# Fitting a nanobody to a surface of helices and strand

A surface that mixes charged helical side chains, small nonpolar patches and an exposed strand poses a chemical problem: a binder must cover it while replacing the water that each buried polar group loses. The target here, a possible transcriptional regulatory protein from Mycobacteriales, presented such a surface.

Target sequence: MALLLREAIGDTLRSARSGQGKTLREVSDSARVSLGYLSEVERGRKEASSELLAAICGALDVPLSQVLSEVSERLARREAPVAASEAALASTAGSLSGIDVATKVVIPQVRAMAAA

Starting nanobody sequence: QLQLQESGPGLVKPSETLSLTCTVSGGSITLFWYAQGWIRQPPGKGLEWIGHINAFGRTNYNPSLENRVTISVDTSKNQFSLKLSSVTAADTAVYYCARFELYDDDSYELVVRGQGTLVTVSS

Here is the predicted structure of the unmutated complex.
């Protein structure tokens, strides 16, 4: 599936916000945008202007340059054929010998962390 | 080209601290959507998640181990580490360093693991 630039930006911002444990309200208040607008930006439904993107990055305490670098890497992974992505994992296989990269283990953290 | 390599002692005495380091090459540990961490497999048992640390230094630990576990990162060396205190024979296992990918707001999926290193807890 092709990944639009606004989707990659949104995913990256959401990852930075959730990785810091910040809420949409905390970030939207700090960036001086509505909660609904930030939510739409994170979901890839709106394109933030350069000024608003900079404000959101400031509210997240991350450099815009780092966000753009990570956006670029996310897009590059999606632009690569699936075989090339598996080849990149396999090319580190000399260090990953014996690992089945097709095996997925989902960590059920939401249930464990939410049961307070 | 991503490589995860465990290092550390293979033998640890009871009541002491198990200490392992994972060196990452061919990729960065600072990307927002990854966390780095540890899993283990005791002899004859399934995989057990120990914990992970994300790019912002936030940790999540298996509740059964959380009072004994510390995971930390050294971004200058592209390394992360495990310390498990007060070990007993029950902590004997193959330990794997691992990379996890965020696929939901609070859920991670194991995407890469190292080759594993046997750590034996014995007198």
């Amino acid at each position: 599936m092709a990944l639009l630039l606004r989707e990659a930006i949104g995913d990256t911002l959401r990852s930075a916000r959730s990785g810091q444990g910040k809420t949409l309200r905390e970030v939207s208040d700090s960036a001086r945008v509505s909660l609904g607008y930030l939510s739409e930006v994170e979901r890839g439904r709106k394109e933030a202007s350069s000024e608003l993107l900079a404000a959101i990055c400031g509210a997240l305490d991350v450099p815009l340059s780092q966000v753009l670098s990570e956006v670029s890497e996310r897009l590059a992974r999606r632009e690569a054929p699936v075989a090339a992505s598996e080849a990149a994992l396999a090319s580190t296989a000399g260090s990953l010998s014996g690992i089945d990269v097709a095996t997925k283990v989902v960590i059920p953290q939401v249930r464990a962390m939410a049961a307070a | 080209q991503l490589q995860l390599q465990e290092s550390g002692p293979g033998l640890v005495k009871p009541s002491e601290t198990l200490s392992l380091t994972c060196t990452v090459s061919g990729g960065s540990i600072t990307l927002f959507w990854y966390a780095q961490g540890w899993i283990r497999q005791p002899p004859g048992k399934g995989l057990e998640w120990i914990g992970h640390i994300n790019a912002f230094g936030r940790t999540n630990y298996n509740p059964s181990l959380e009072n004994r576990v510390t995971i930390s990162v050294d971004t200058s060396k592209n390394q992360f580490s495990l310390k498990l205190s007060s070990v007993t024979a029950a902590d004997t296992a193959v330990y794997y360093c691992a990379r996890f990918e965020l696929y939901d707001d609070d859920s991670y999926e194991l995407v890469v693991r190292g080759q594993g290193t046997l750590v034996t807890v014995s007198s």

All structures were predicted, and all outcomes were computed from their interfaces rather than measured. Numbering is sequential along each chain and follows no antibody scheme. Every mutation was made in the binder, starting from the running best.

## Trial 1: Leu102→Ile and Leu110→Phe

In CDR3, Leu102 grazed target Ser15 and Ser18, while Leu110 paired its backbone with target Val105. Benchmarked against the running best, the Ile102/Phe110 variant ranked lower for predicted binding. It gave no reliable pose, so the contacts could not explain the loss, and the starting design stayed.

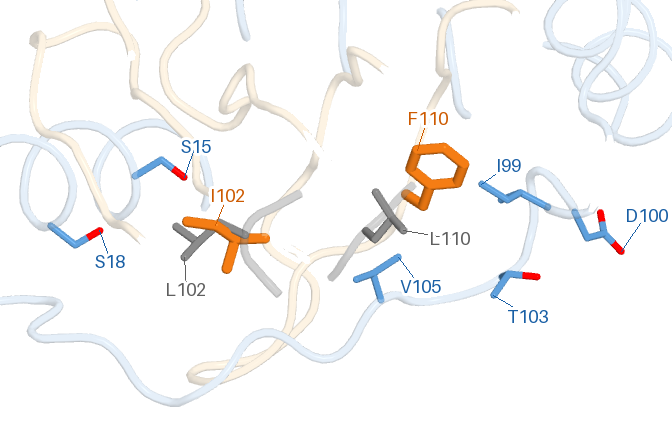
Leu102→Ile and Leu110→Phe, with old side chains gray, new ones orange, and target residues including Ser15, Ser18 and Val105 blue. Dashes in these pictures mark polar contacts in a single prediction; the text goes by what most predictions agree on, which may be fewer bonds.

## Trial 2: Asn54→Phe and Phe56→Tyr

In CDR2, Asn54 hydrogen-bonded to the backbone of target Gly19, and Phe56 lay against target Ala16, Gly19, Gln20 and Val62. Here the mutations sharply lowered predicted binding and were dropped. No dependable pose emerged. Phenylalanine cannot replace an amide's hydrogen bond, and the tyrosine hydroxyl may have been costly to bury.

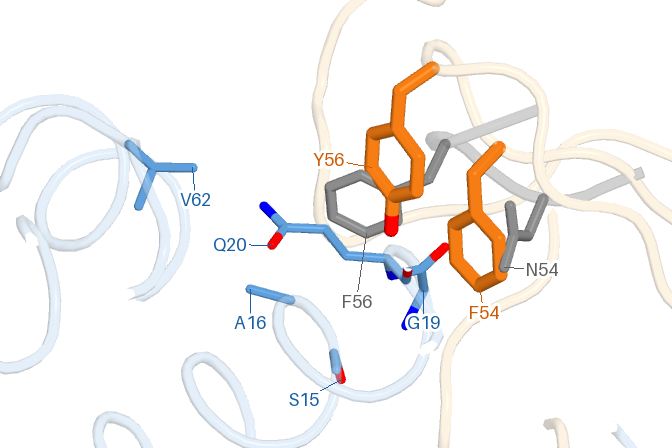
Asn54→Phe and Phe56→Tyr beside target Ala16, Gly19, Gln20 and Val62.

## Trial 3: Tyr103→Ile

Tyr103 of CDR3 rested on target Val106. Predicted binding with isoleucine improved, and the mutation was carried forward. Ile103 made no steady target contact, and the pose shifted. Removing the ring may have let the loop settle more favorably.

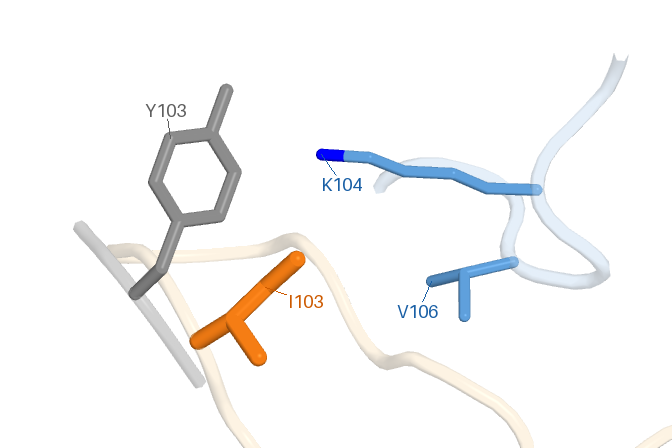
Tyr103→Ile with target Lys104 and Val106.

## Trial 4: Phe32→Asn and Arg58→Gly

Phe32 of CDR1 sat among target Thr12, Ser15, Ala16, Val62, Gln66 and Glu70. Arg58 of CDR2 lay against target Gln20 and hydrogen-bonded to its backbone. The effect of the pair on computed binding was strongly negative, and it was discarded. The pose was uncertain, but losing two large side chains probably removed much of the packing.

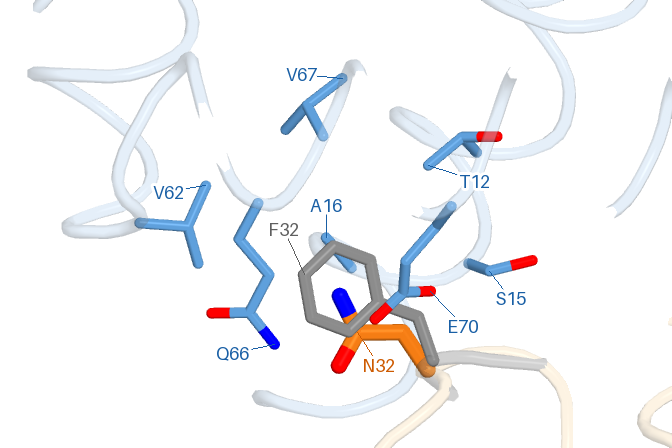
Phe32→Asn, laid onto the earlier pose, among target Ala16, Val62, Gln66 and Glu70.

## Trial 5: Tyr108→Leu

Tyr108 of CDR3 only brushed target Lys104, Val105 and Val106. In this binder, leucine greatly reduced predicted binding, so tyrosine stayed. The variant could not be placed reliably. Such light contacts did not explain the loss, though the ring may have supported the loop's shape.

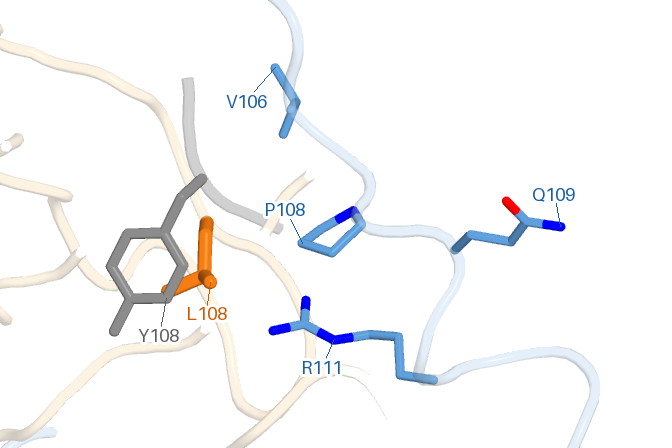
Tyr108→Leu with target Val106, Pro108 and Gln109.

## Trial 6: Arg58→Gln

Binder Arg58, which touched target Gln20 and bonded to its backbone, was now changed alone. The Gln58 mutant was expected to bind far less avidly than the running best and was set aside. No trustworthy pose resulted. Glutamine also donates hydrogen bonds, so arginine's reach or charge probably mattered.

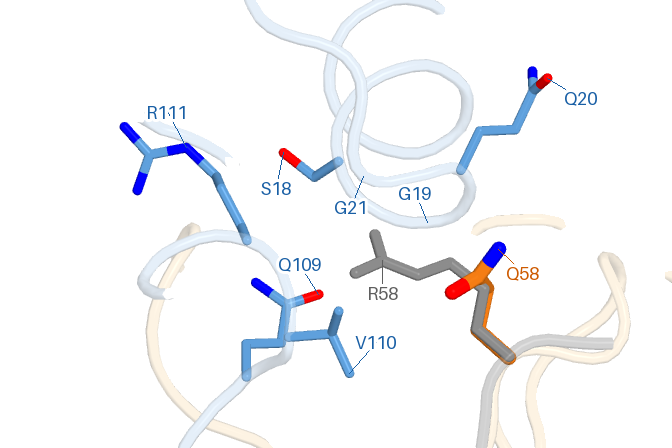
Arg58→Gln near target Gly19, Gln20 and Gly21.

## Trial 7: Asn54→Glu and Leu102→His

Binder Asn54 bonded to the backbone of target Gly19, and binder Leu102 leaned on target Ser15. Against the running best, the Glu54/His102 variant ranked far lower for predicted binding and was rejected. Its placement was unresolved. Glutamate cannot donate a hydrogen bond as asparagine does, a plausible cause, although histidine may have contributed.

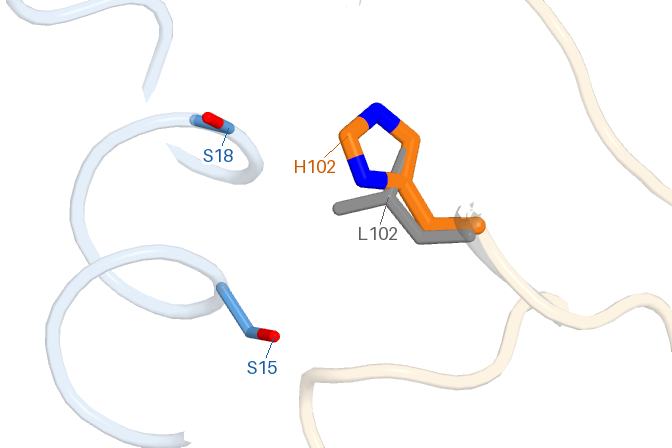
Leu102→His, laid onto the earlier pose, beside target Ser15 and Ser18.

## Trial 8: Thr30→Ser and Leu31→Arg

In CDR1, Thr30 skimmed target Gln66 and Glu70, while Leu31 lay across target Glu70 and Glu73. Here the mutations raised predicted binding, and both were kept.

In a shifted pose, Arg31 preserved that packing and added a salt bridge to target Glu73. The Ser30 backbone bonded to target Gln66, and binder Phe32 reached target Val67. Arginine's nonpolar stem and positive tip seemed suited to this acidic patch, though its share was not isolated.

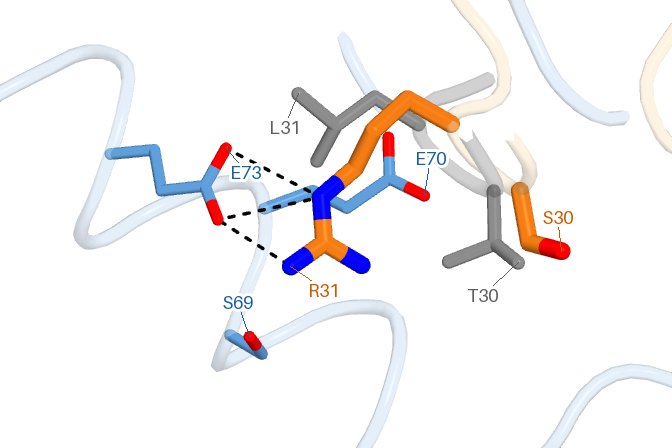
Thr30→Ser and Leu31→Arg beside target Ser69, Glu70 and Glu73.

## Trial 9: Trp33→Ser and Val111→Asn

Trp33 of CDR1 pressed against target Asp11 and Arg74, whereas Val111 of CDR3 had no steady partner. Modelled binding with the two mutations improved, and both were retained. The pose moved, leaving Ser33 lightly touching target Ser15, Glu70 and Arg74, and Asn111 still unengaged. Less bulk may have eased the fit, but an indirect effect of Asn111 was also possible.

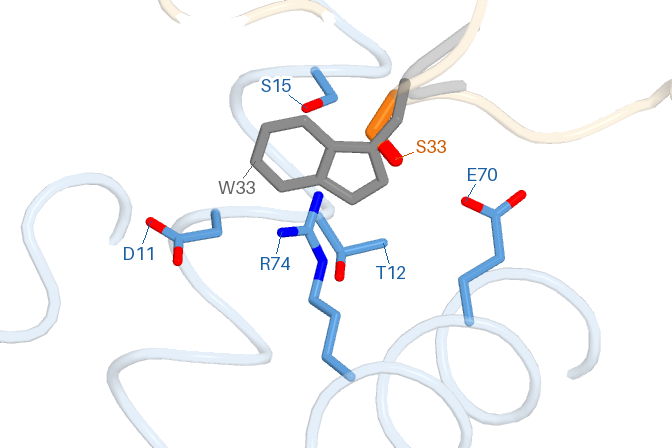
Trp33→Ser among target Asp11, Ser15, Glu70 and Arg74.

## Trial 10: Arg31→Ser and Ser33→Asp

Binder Arg31 formed a salt bridge with target Glu73, and binder Ser33 grazed target Ser15, Glu70 and Arg74. The pair's effect on predicted binding was strongly negative, and neither mutation was kept.

Ser31 hydrogen-bonded to target Glu70 but gave up the bridge. Asp33 paired with target Arg74 and Arg77, yet sat close to the negative Glu70, and binder Phe32 lost some packing. These costs probably outweighed the new bridges.

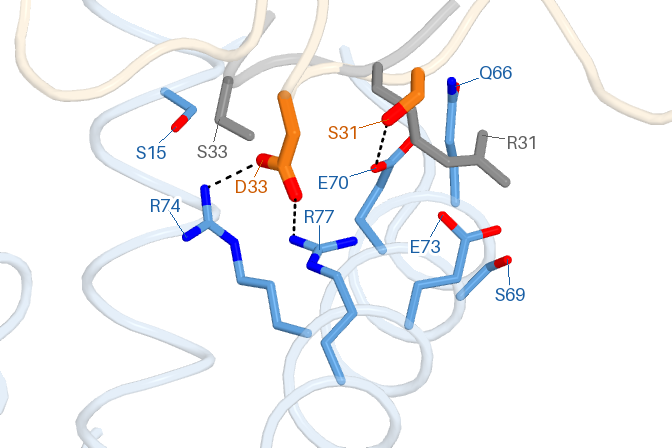
Arg31→Ser and Ser33→Asp with target Glu70, Glu73, Arg74 and Arg77.

## Trial 11: Asn60→Ser and Leu102→Asn

Asn60 of CDR2 had no steady contact, and Leu102 of CDR3 rested on target Ser15. In this binder, the mutations boosted computed binding and joined the running best.

Ser60 hydrogen-bonded to target Thr103, and Asn102 to target Arg14 and Ser15. As the pose shifted, binder Glu101 gained a salt bridge to target Arg74, and binder Asp105 exchanged target Arg14 for Arg17. Small polar side chains appeared to suit these polar surroundings, although neither could be credited alone.

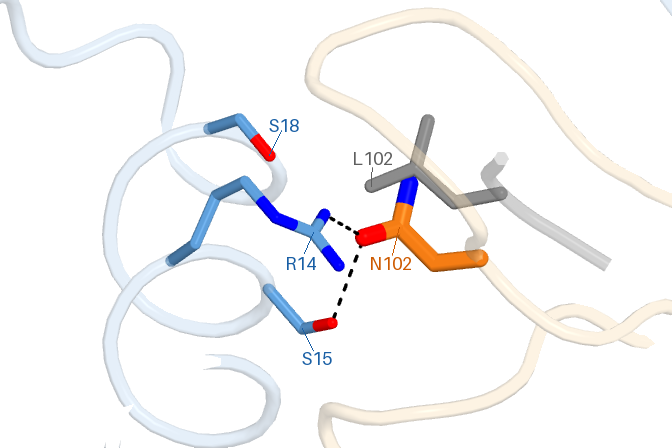
Leu102→Asn beside target Arg14, Ser15 and Ser18.

## Trial 12: Arg31→Gly and Asp105→Ile

Binder Arg31 and Asp105 formed salt bridges with target Glu73 and Arg17, respectively, with Asp105 also near the like charge of target Glu42. The double mutant was expected to bind less avidly than the running best and was dropped. Gly31 scarcely reached the target, while Ile105 leaned on target Arg14. Losing both bridges probably cost more than relieving the repulsion saved.

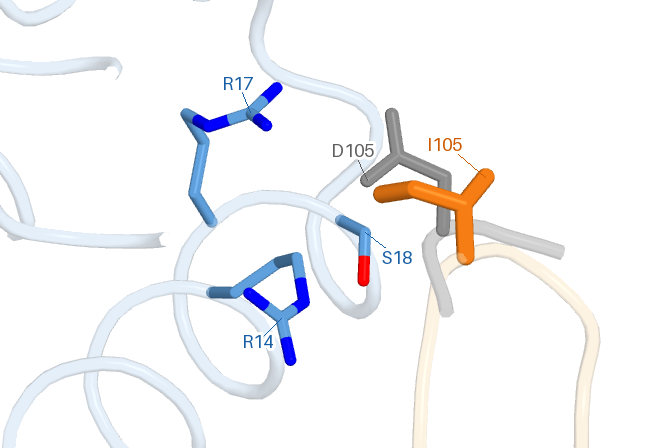
Asp105→Ile with target Arg14, Arg17 and Ser18.

## Trial 13: Ser33→His and Phe56→Ile

Binder Ser33 by now hydrogen-bonded to target Glu70 and Arg74, and binder Phe56 covered target Ala16, Gly19, Gln20 and Val62. Benchmarked against the running best, the His33/Ile56 variant ranked lower for predicted binding and was discarded. His33 bonded to target Ser15 and Arg74, but Ile56 touched only target Gln20. Lost aromatic packing was a likely cause, possibly compounded by histidine's bulk.

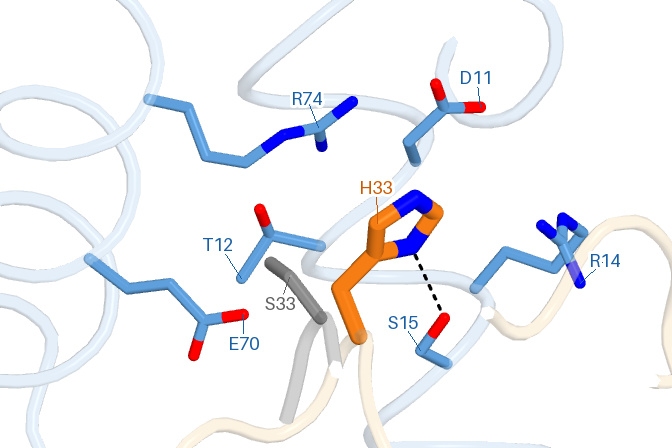
Ser33→His among target Asp11, Ser15, Glu70 and Arg74.

## Trial 14: Ser33→Asp

Binder Ser33, bonded to target Glu70 and Arg74, was next changed alone. Here aspartate lowered predicted binding, so serine stayed. Asp33 again bridged to target Arg74 and Arg77 while lying near target Glu70, and binder Glu101 lost its own bridge to Arg74. A neutral hydroxyl seemed better suited to sitting between opposite charges.

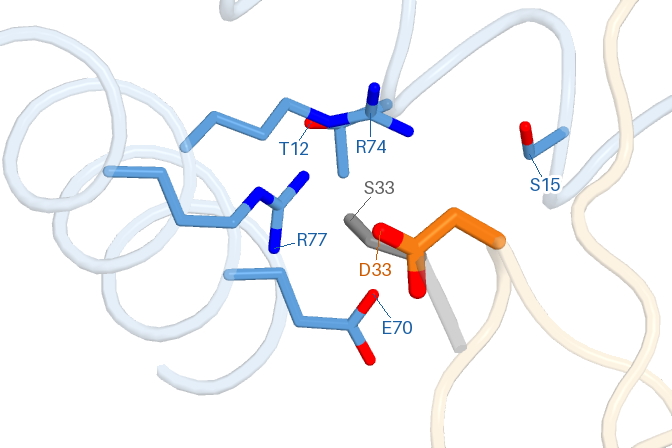
Ser33→Asp beside target Glu70, Arg74 and Arg77.

## Trial 15: Asp106→Glu

Asp106 of CDR3 shared a backbone hydrogen bond with target Lys104. Predicted binding with glutamate held about level, and the running best was unchanged. The pose shifted and Glu106 had no steady contact, suggesting that this bond was dispensable or its loss was offset.

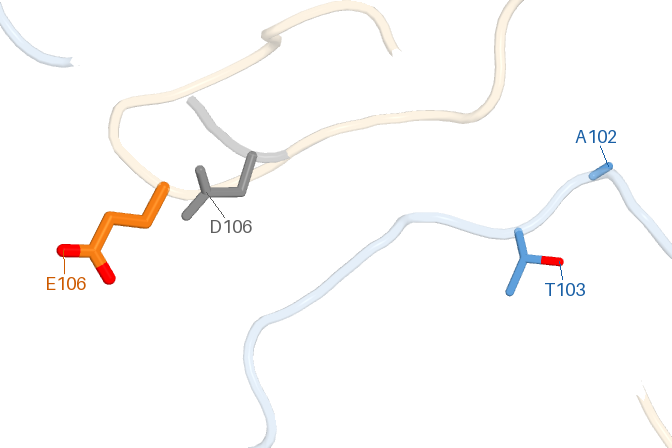
Asp106→Glu near target Ala102 and Thr103.

## Trial 16: Arg31→Lys and Asn102→Thr

Binder Arg31 bridged to target Glu73, and binder Asn102 bonded to target Arg14 and Ser15. The effect on modelled binding was negative, and the pair was rejected. Lys31 preserved the packing and salt bridge, whereas Thr102 merely brushed target Ser15. The lost amide bonds were therefore the likelier cause, though this was not tested separately.

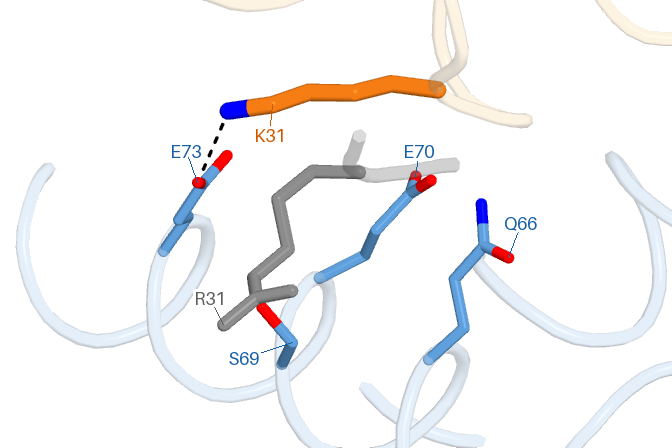
Arg31→Lys beside target Glu70 and Glu73.

## Trial 17: Ser30→Asn and Asp105→Gly

The backbone of binder Ser30 bonded to target Gln66, while binder Asp105 engaged target Arg17 and Ser18. In this binder, the mutations reduced predicted binding and were not kept. Both positions retained their backbone bonds, but the bridge to Arg17 vanished, and binder Asn102 lost its bond to target Arg14. Glycine may also have loosened the loop.

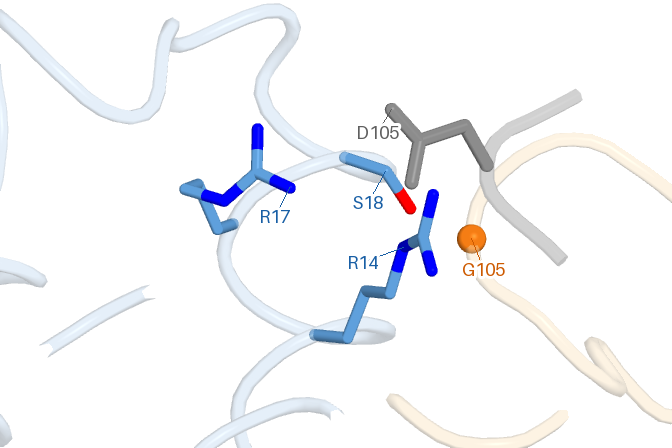
Asp105→Gly with target Arg14, Arg17 and Ser18.

## Trial 18: Tyr61→Arg and Glu101→Tyr

Tyr61 of CDR2 skimmed target Asp100, and Glu101 of CDR3 bridged to target Arg74. The double mutant was expected to bind less avidly than the running best and was set aside. Arg61 found no steady partner, while Tyr101 hydrogen-bonded to target Arg74 and lay against target Arg77, which lost its bond to binder Tyr34. Trading a charge pair for a neutral bond probably contributed.

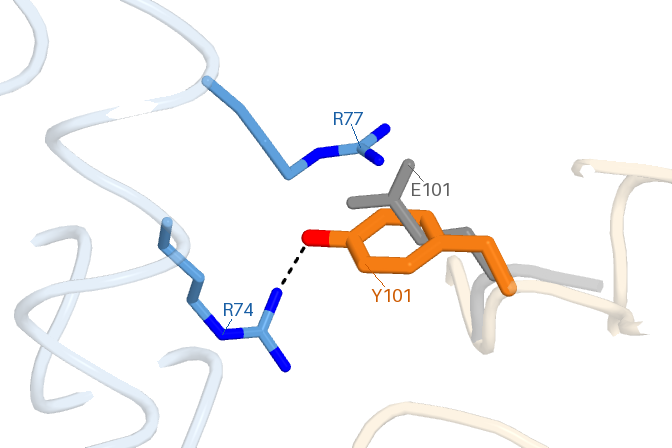
Glu101→Tyr beside target Arg74 and Arg77.

## The overall best design

The design from trial 11 ranked far above the start for predicted binding. It carried Thr30→Ser, Leu31→Arg, Trp33→Ser, Asn60→Ser, Leu102→Asn, Tyr103→Ile and Val111→Asn.

Final sequence: QLQLQESGPGLVKPSETLSLTCTVSGGSISRFSYAQGWIRQPPGKGLEWIGHINAFGRTSYNPSLENRVTISVDTSKNQFSLKLSSVTAADTAVYYCARFENIDDDSYELNVRGQGTLVTVSS

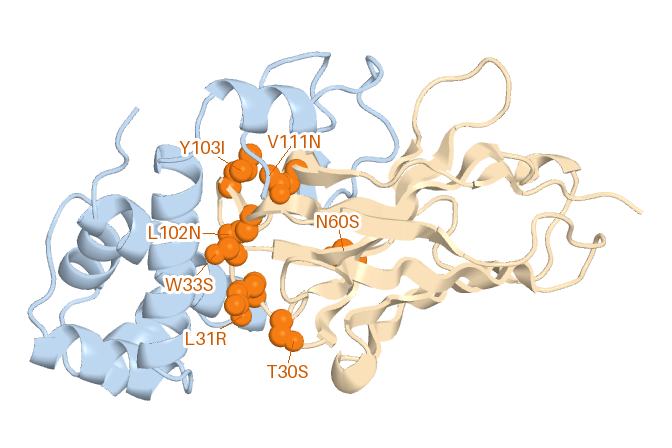
The final complex, with the target pale blue, the binder pale orange, and side chains that differ from the start as orange spheres.

## What this target wants from a binder

On the target's helices, the predictions favored aromatic packing by binder Phe32 and Phe56 around target Ala16 and Val62. Beside these rings, they favored an amide at binder position 54 for target Gly19 and arginine at 58 for target Gln20. The preferred charges were positive at binder position 31 for target Glu73, and negative at 101 and 105 for target Arg74 and Arg17. Small, neutral polar residues occupied binder positions 33, 60 and 102. Along the target's strand, binder Tyr108 and Leu110 supplied backbone pairing.

The predictions argued most directly against aspartate at binder position 33, glutamine at 58 and leucine at 108. Paired mutations also cautioned, less conclusively, against replacing either phenylalanine or giving up the amide bonds and salt bridges.